Side-chain changes in a minibinder against a DUF234 protein

The target, a DUF234 domain-containing protein from Actinomycetes: MLPQLDHHASLAWEEICRVYILHTAEGVSDVGRWWGQAPTGVDRRTEEREIDVVGINGNRTPLVFGMCKWTNNHVDFDDLNPLDRLAQHVKGSTGAEDRYLFSRNGFSERLRAYAANDERCHLVTPDDICERFA

The starting 77-residue minibinder: MSIRVEERKSLEEFLRENPGAKIREAIYSDNGVAIVFAEEDDELYIVIEYRGELTEDQQAILDFLKRLEEAYRERRR

Computed backbone of the complex, before any changes:
Amino acid sequence: MLPQLDHHASLAWEEICRVYILHTAEGVSDVGRWWGQAPTGVDRRTEEREIDVVGINGNRTPLVFGMCKWTNNHVDFDDLNPLDRLAQHVKGSTGAEDRYLFSRNGFSERLRAYAANDERCHLVTPDDICERFA
Amino acid sequence: MSIRVEERKSLEEFLRENPGAKIREAIYSDNGVAIVFAEEDDELYIVIEYRGELTEDQQAILDFLKRLEEAYRERRR
């Protein structure tokens, strides 16, 4: 397989998702990526990790964290849980931020059920994005 | 915001035609595909330059970007 080519499409998807957040999420004035150190979970070391989407307000306070997938698989807790863990390491995070999961091909049934009961968990597909800009 | 997809156009050609545009992101691949996101005022330009074949994932994202542009234009009609 050609991982760099797969990464290329997913980077384009990420940028569209960031544009979506910039124009959709209340209070967000800028959007970008986050890179930082996060615990490995198996020792005291940290490793550099990335969050695809971080939306901030004018005071640089994070309001939105997002994870973007451009694959044939459904997004599930294997994607949400790491996002929530990484978000804890972003300066200024409180745990009250909106979480957005963007998926090319949708979400598992159990994740959809969870998001239906959590007003701060948003599941977004290409169709949703097209509808927002229509 | 309006969205415009400029397929098979070089970045240099685009910037000549749109000198006030600012690049948000430029993504290049080993197989010669470039996708560049640029903004000017309330317009988002997505400039796509390629020769040859796209991978399945690249074609899918291109198809989506074209749908996004069409959705915007339908609203304006």

The binder's sheet lies against a helical stretch of the target that includes His8, Ala12, Glu15 and Ile16, while its second helix reaches target Trp13, Trp70, Arg104 and Cys130. All structures and outcomes here come from computation, not measurement. Each variant is compared with the parent sequence, the best design so far. Residues belong to the binder unless assigned to the target.

1. R24L+S29T changes strand 2, where Arg24 forms a salt bridge with target Glu15 and Ser29 rests against target His8. Predicted binding is much weaker. Leu24 only grazes target Glu15, and although Thr29 still meets target His8, the backbone hydrogen bonds from Ile27 and Val33 to that histidine disappear. Either polar loss could be costly.

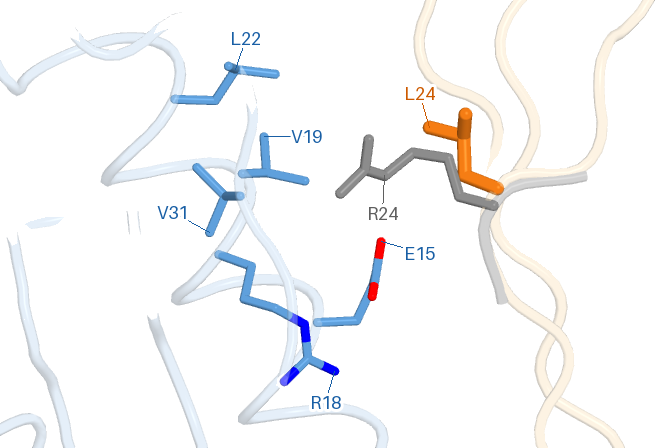
R24L beside target Glu15 and Val19, with the old side chain gray, the new one orange and target residues blue. In every panel, a dashed line is a polar contact in that particular model; some don't hold up in repeat predictions, and the text doesn't count them.

2. I35H+F64Y replaces Ile35, on strand 3 against target His8 and Ala12, and Phe64, on helix 2 among target Trp13, Ile16, Trp70 and Ile129. The pair is expected to hurt. His35 hydrogen-bonds to target His8, and Tyr64 to the backbone of target Pro126 while leaving target Ile129. These bonds may not repay the cost of burying polar groups.

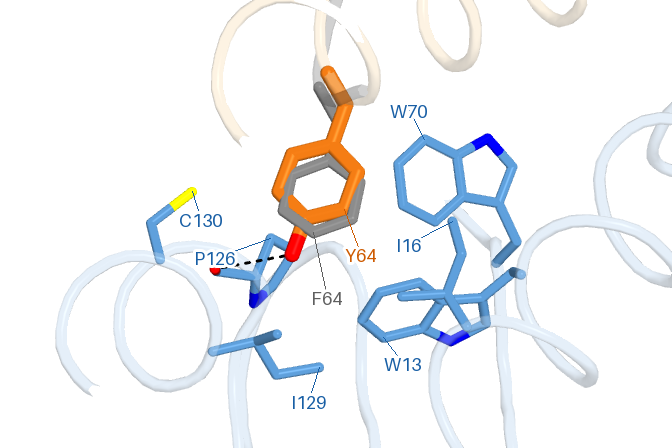
F64Y among target Trp13, Trp70, Pro126 and Ile129.

3. N31Y+L44I alters loop residue Asn31, which touches target Leu5, and Leu44, on strand 4 against target Val19. The variant is predicted to bind far more weakly. Tyr31 keeps its partner, but Ile44 has no steady contact. Lost packing may contribute, though it hardly explains so large a drop.

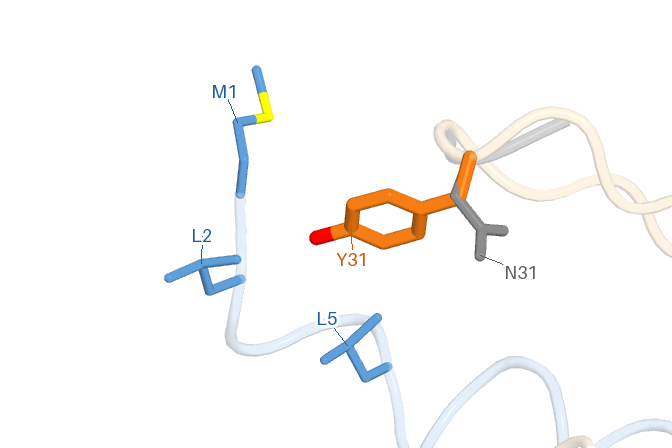
N31Y near target Met1, Leu2 and Leu5.

4. In E25N+A60M, the original Glu25 on strand 2 pairs with target Arg33 but sits near the like-charged target Glu15, while Ala60 on helix 2 touches target Trp70. Predicted binding is stronger, and both changes are kept. Asn25 hydrogen-bonds to target Glu15, and Met60 lies against target Arg104. Relief of repulsion, methionine's longer reach, or both may outweigh the lost salt bridge.

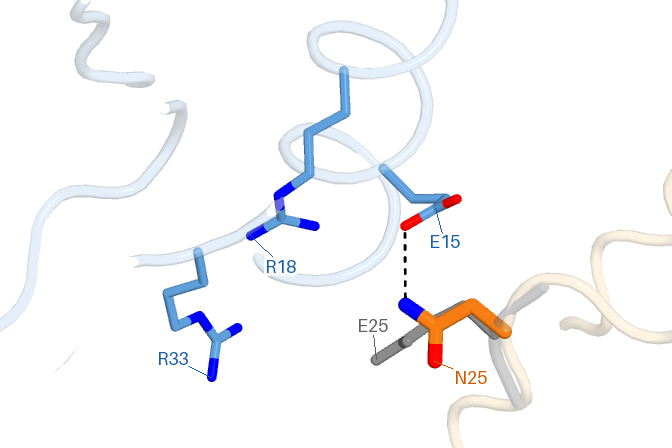
E25N with target Glu15, Arg18 and Arg33.

5. I27L+R73A changes Ile27, on strand 2 against target His8, Leu11 and Ala12, and Arg73, on helix 2 without a steady partner. The pair is expected to help and enters the parent sequence. Leu27 stops packing against target His8 but keeps its backbone hydrogen bond there, while Tyr72 gains contacts with target Ile129 and Phe133. The binder may settle differently, though neither change can be credited alone.

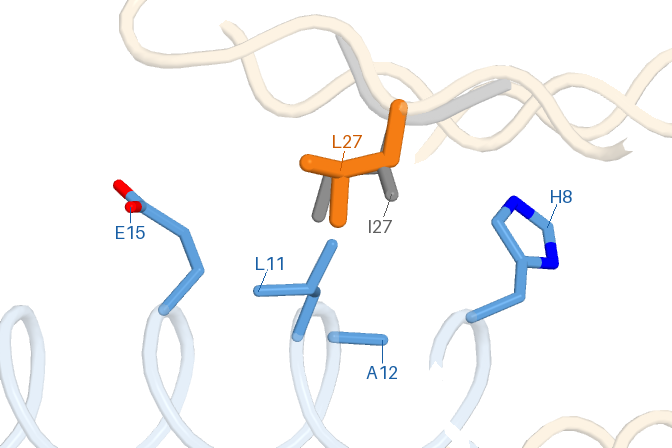
I27L beside target His8, Leu11 and Ala12.

6. I46E+L65F replaces Ile46, on strand 4 with no lasting target contact, and Leu65, on helix 2 against target Ile16. Predicted binding is much weaker. The model cannot place the binder reliably, so new contacts are unknown. A charge at a hydrophobic strand position may disturb the binder's own fold.

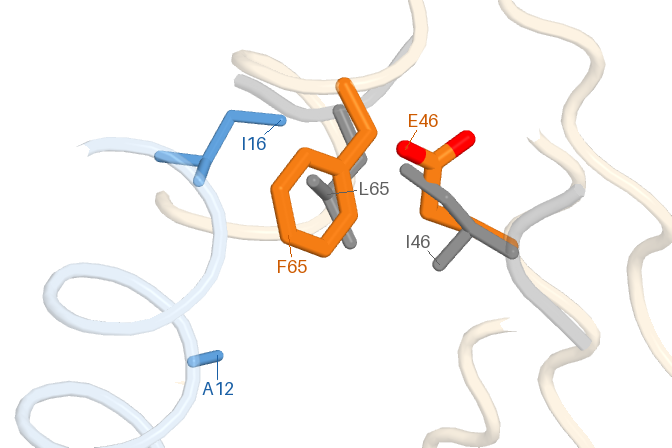
I46E+L65F with target Ala12 and Ile16.

7. S29A+D30P alters Ser29, beside target His8, and the following loop residue, Asp30, which has no steady partner. This variant is predicted to bind more tightly and becomes the parent sequence. Ala29 stays against target His8, while Pro30, Asn31 and Thr55 gain contact with target Leu5. Proline may stiffen the loop in a shape that suits this leucine.

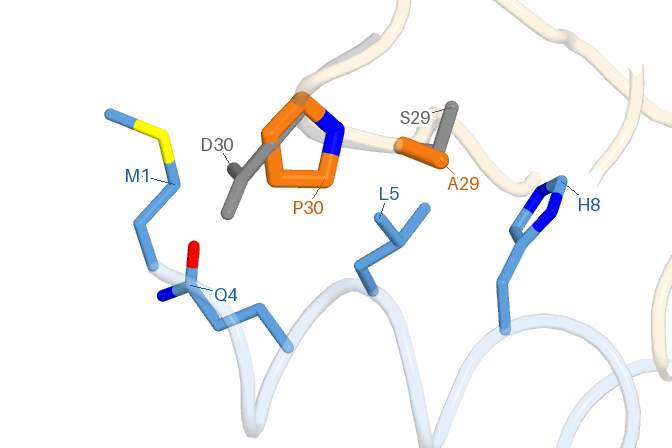
S29A+D30P near target Gln4, Leu5 and His8.

8. F37H+M60Y changes Phe37, which covers target Ala12, Glu15 and Ile16 from strand 3, and Met60, against target Arg104. It is expected to hurt considerably. Tyr60 reaches target Trp70 and Arg104, but His37 retains only target Glu15. The smaller, polar ring probably covers the hydrophobic patch poorly.

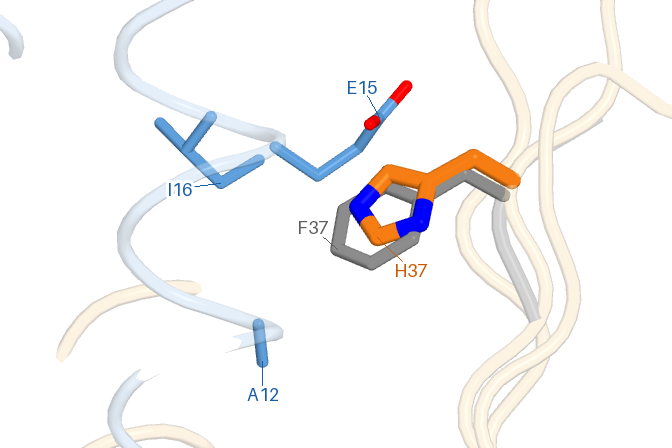
F37H facing target Ala12, Glu15 and Ile16.

9. N25F+L68F replaces Asn25, hydrogen-bonded to target Glu15, and Leu68, on helix 2 between target Ile16 and Cys130. Predicted binding is far weaker. Phe25 touches the glutamate but cannot hydrogen-bond, and Phe68 shifts to target Ile129 and Phe133. The missing bond or the added bulk could be responsible.

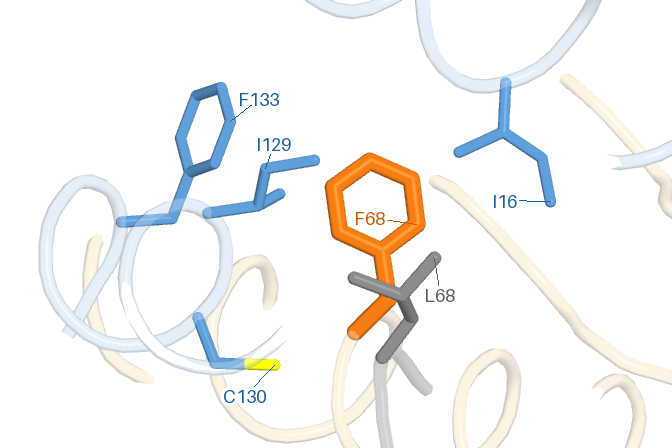
L68F among target Ile16, Ile129, Cys130 and Phe133.

10. G20N+Y28R involves Gly20, in a loop without steady target contact, and Tyr28, on strand 2 just brushing target His8. Predicted binding is about the same, so the parent sequence stays. Asn20 finds no partner and Arg28 only skims target Leu2, Pro3 and His8, suggesting that both positions are peripheral.

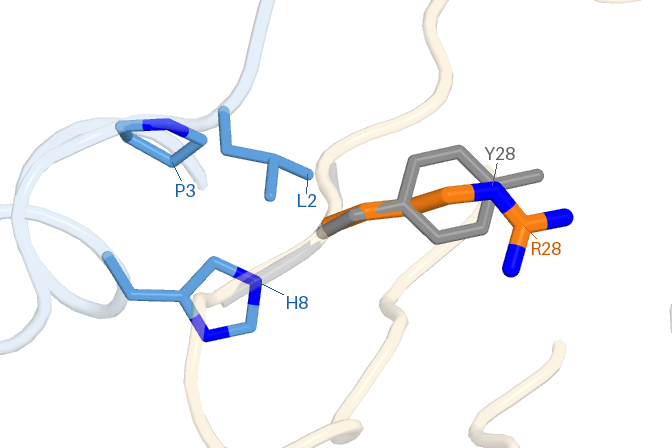
Y28R near target Leu2, Pro3 and His8.

11. L27I+L65F changes Leu27, against target Leu11 and Ala12, and Leu65, against target Ile16. The pair is expected to make little difference and is not kept. Ile27 regains packing with target His8, and Phe65 adds target Ala12. Phenylalanine thus seems tolerable here, pointing to I46E as the likelier problem in variant 6.

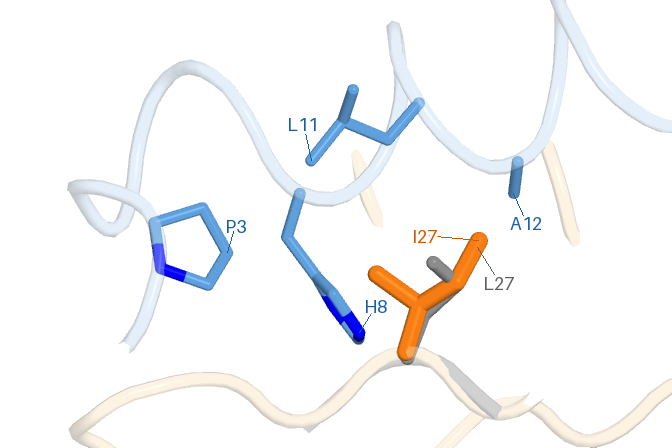
L27I beside target His8, Leu11 and Ala12.

12. T55L+M60I alters loop residue Thr55, touching target Leu5, and Met60, touching target Arg104. The variant is predicted to bind more weakly. Leu55 keeps its partner, Ile60 switches to target Trp70, and Asp57 now sits near the like-charged target Asp6. That repulsion or isoleucine's shorter reach may contribute.

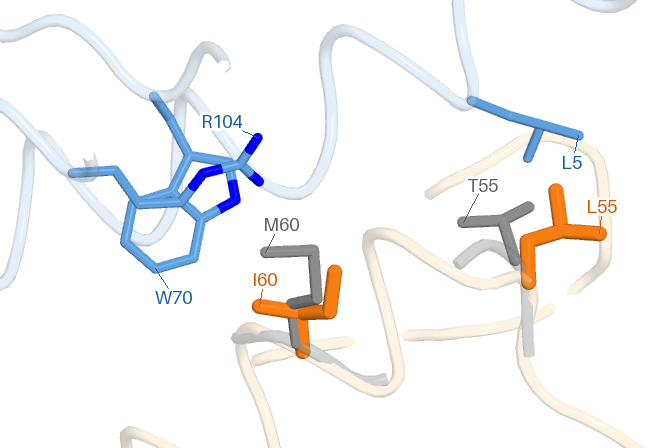
T55L+M60I with target Leu5, Trp70 and Arg104.

13. V33G+R67N replaces Val33, on strand 3 against target His8, and Arg67, which forms a salt bridge from helix 2 to target Asp127 and touches target Cys130. Predicted binding is much weaker. Gly33 loses its contact, and Asn67 merely grazes the cysteine. Lost packing and charge pairing may both matter, and glycine may also loosen the strand.

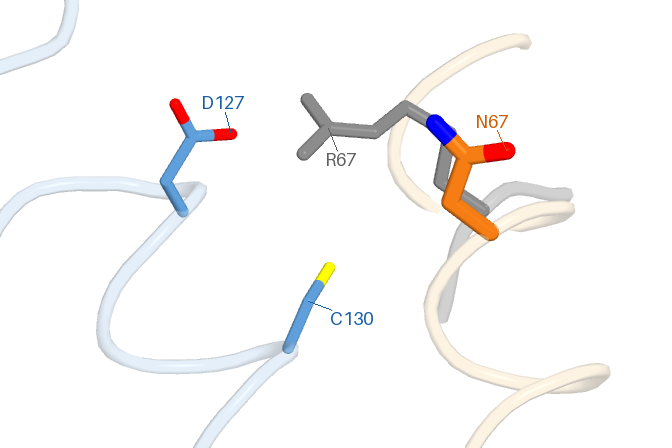
R67N beside target Asp127 and Cys130.

14. E39N+I61M changes Glu39, on strand 3 scarcely reaching target His23, and Ile61, on helix 2 against target Ala9, Trp13 and Trp70. Predicted binding is essentially unchanged, and the parent sequence stands. Asn39 has no steady partner, while Met61 keeps the old contacts and adds target Ala12. This pocket apparently accepts either hydrophobic side chain.

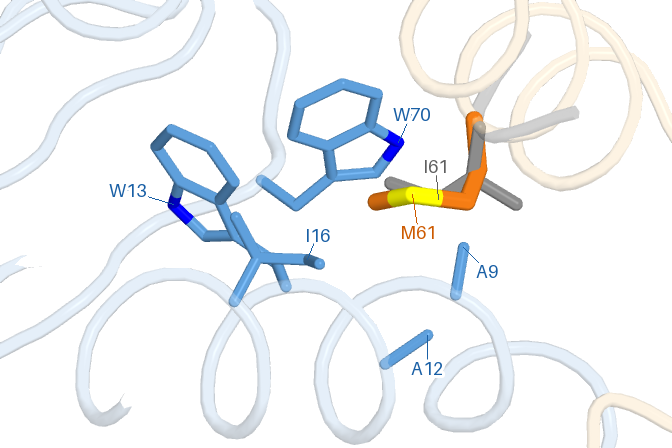
I61M among target Ala9, Ala12, Trp13 and Trp70.

15. N31D+F37I revisits Asn31, against target Leu5, and Phe37, over target Ala12, Glu15 and Ile16. The pair is expected to hurt greatly. Asp31 loses the leucine, and Ile37 keeps only target Glu15. The resemblance to variant 8 suggests that phenylalanine's breadth matters, although neither variant isolates it.

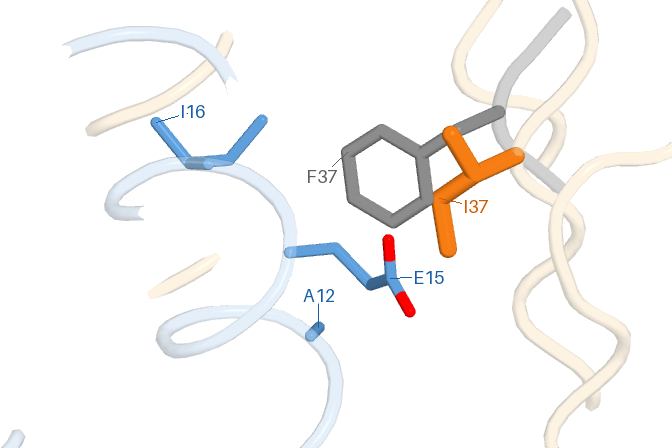
F37I facing target Ala12, Glu15 and Ile16.

16. Q58M+E74M alters helix 2, where Gln58 hydrogen-bonds to target His8 and Glu74 has no lasting target contact. The variant is predicted to bind much more weakly. Met74 stays unengaged, Met58 rests against target His8 and Ala9 without the bond, and Leu27 loses its backbone bond to that histidine. Nonpolar packing seems a poor substitute here.

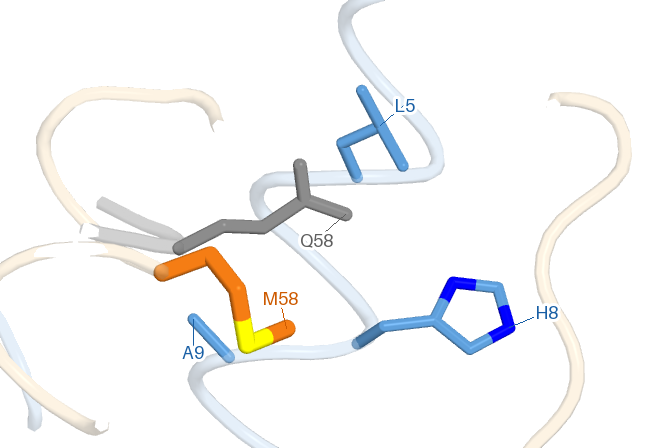
Q58M near target Leu5, His8 and Ala9.

The best design is variant 7, which carries E25N+I27L+S29A+D30P+A60M+R73A and is predicted to bind far more tightly than the start, with a confidently modelled interface.

Its sequence: MSIRVEERKSLEEFLRENPGAKIRNALYAPNGVAIVFAEEDDELYIVIEYRGELTEDQQMILDFLKRLEEAYAERRR

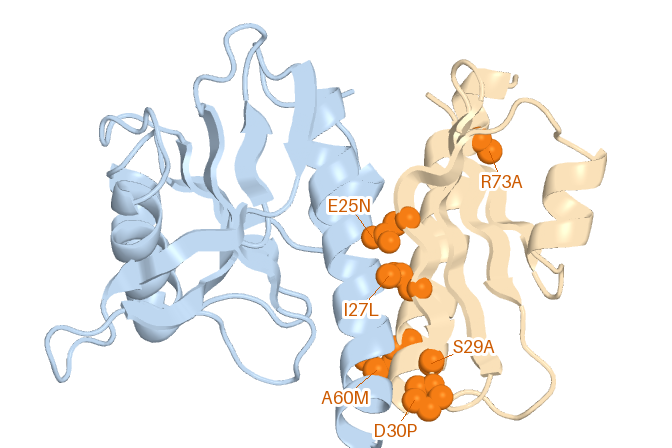
The final complex, with the target pale blue, the binder pale orange and side chains that differ from the start as orange spheres.

Because changes come in pairs, preferences at single positions remain inferences. The predictions favor a hydrophobic center: a broad Phe37 over target Ala12 and Ile16, with Ile61, Phe64, Leu65 and Leu68 covering the surface around target Trp13, Ile16, Trp70 and Cys130. Positions 61 and 65 appear to tolerate methionine and phenylalanine, respectively. Toward the edges, the favored design places Ala29 and Val33 against target His8, Pro30 and Asn31 around target Leu5, an aliphatic residue at position 27 against target Leu11, and a flexible Met60 along target Arg104.

The predictions also favor matched polar partners: Arg24 and a neutral Asn25 for target Glu15, Gln58 for target His8, and Arg67 for target Asp127. They argue against giving up these interactions, adding polar groups to the hydrophobic center, or putting glycine at position 33 or a negative charge at position 46.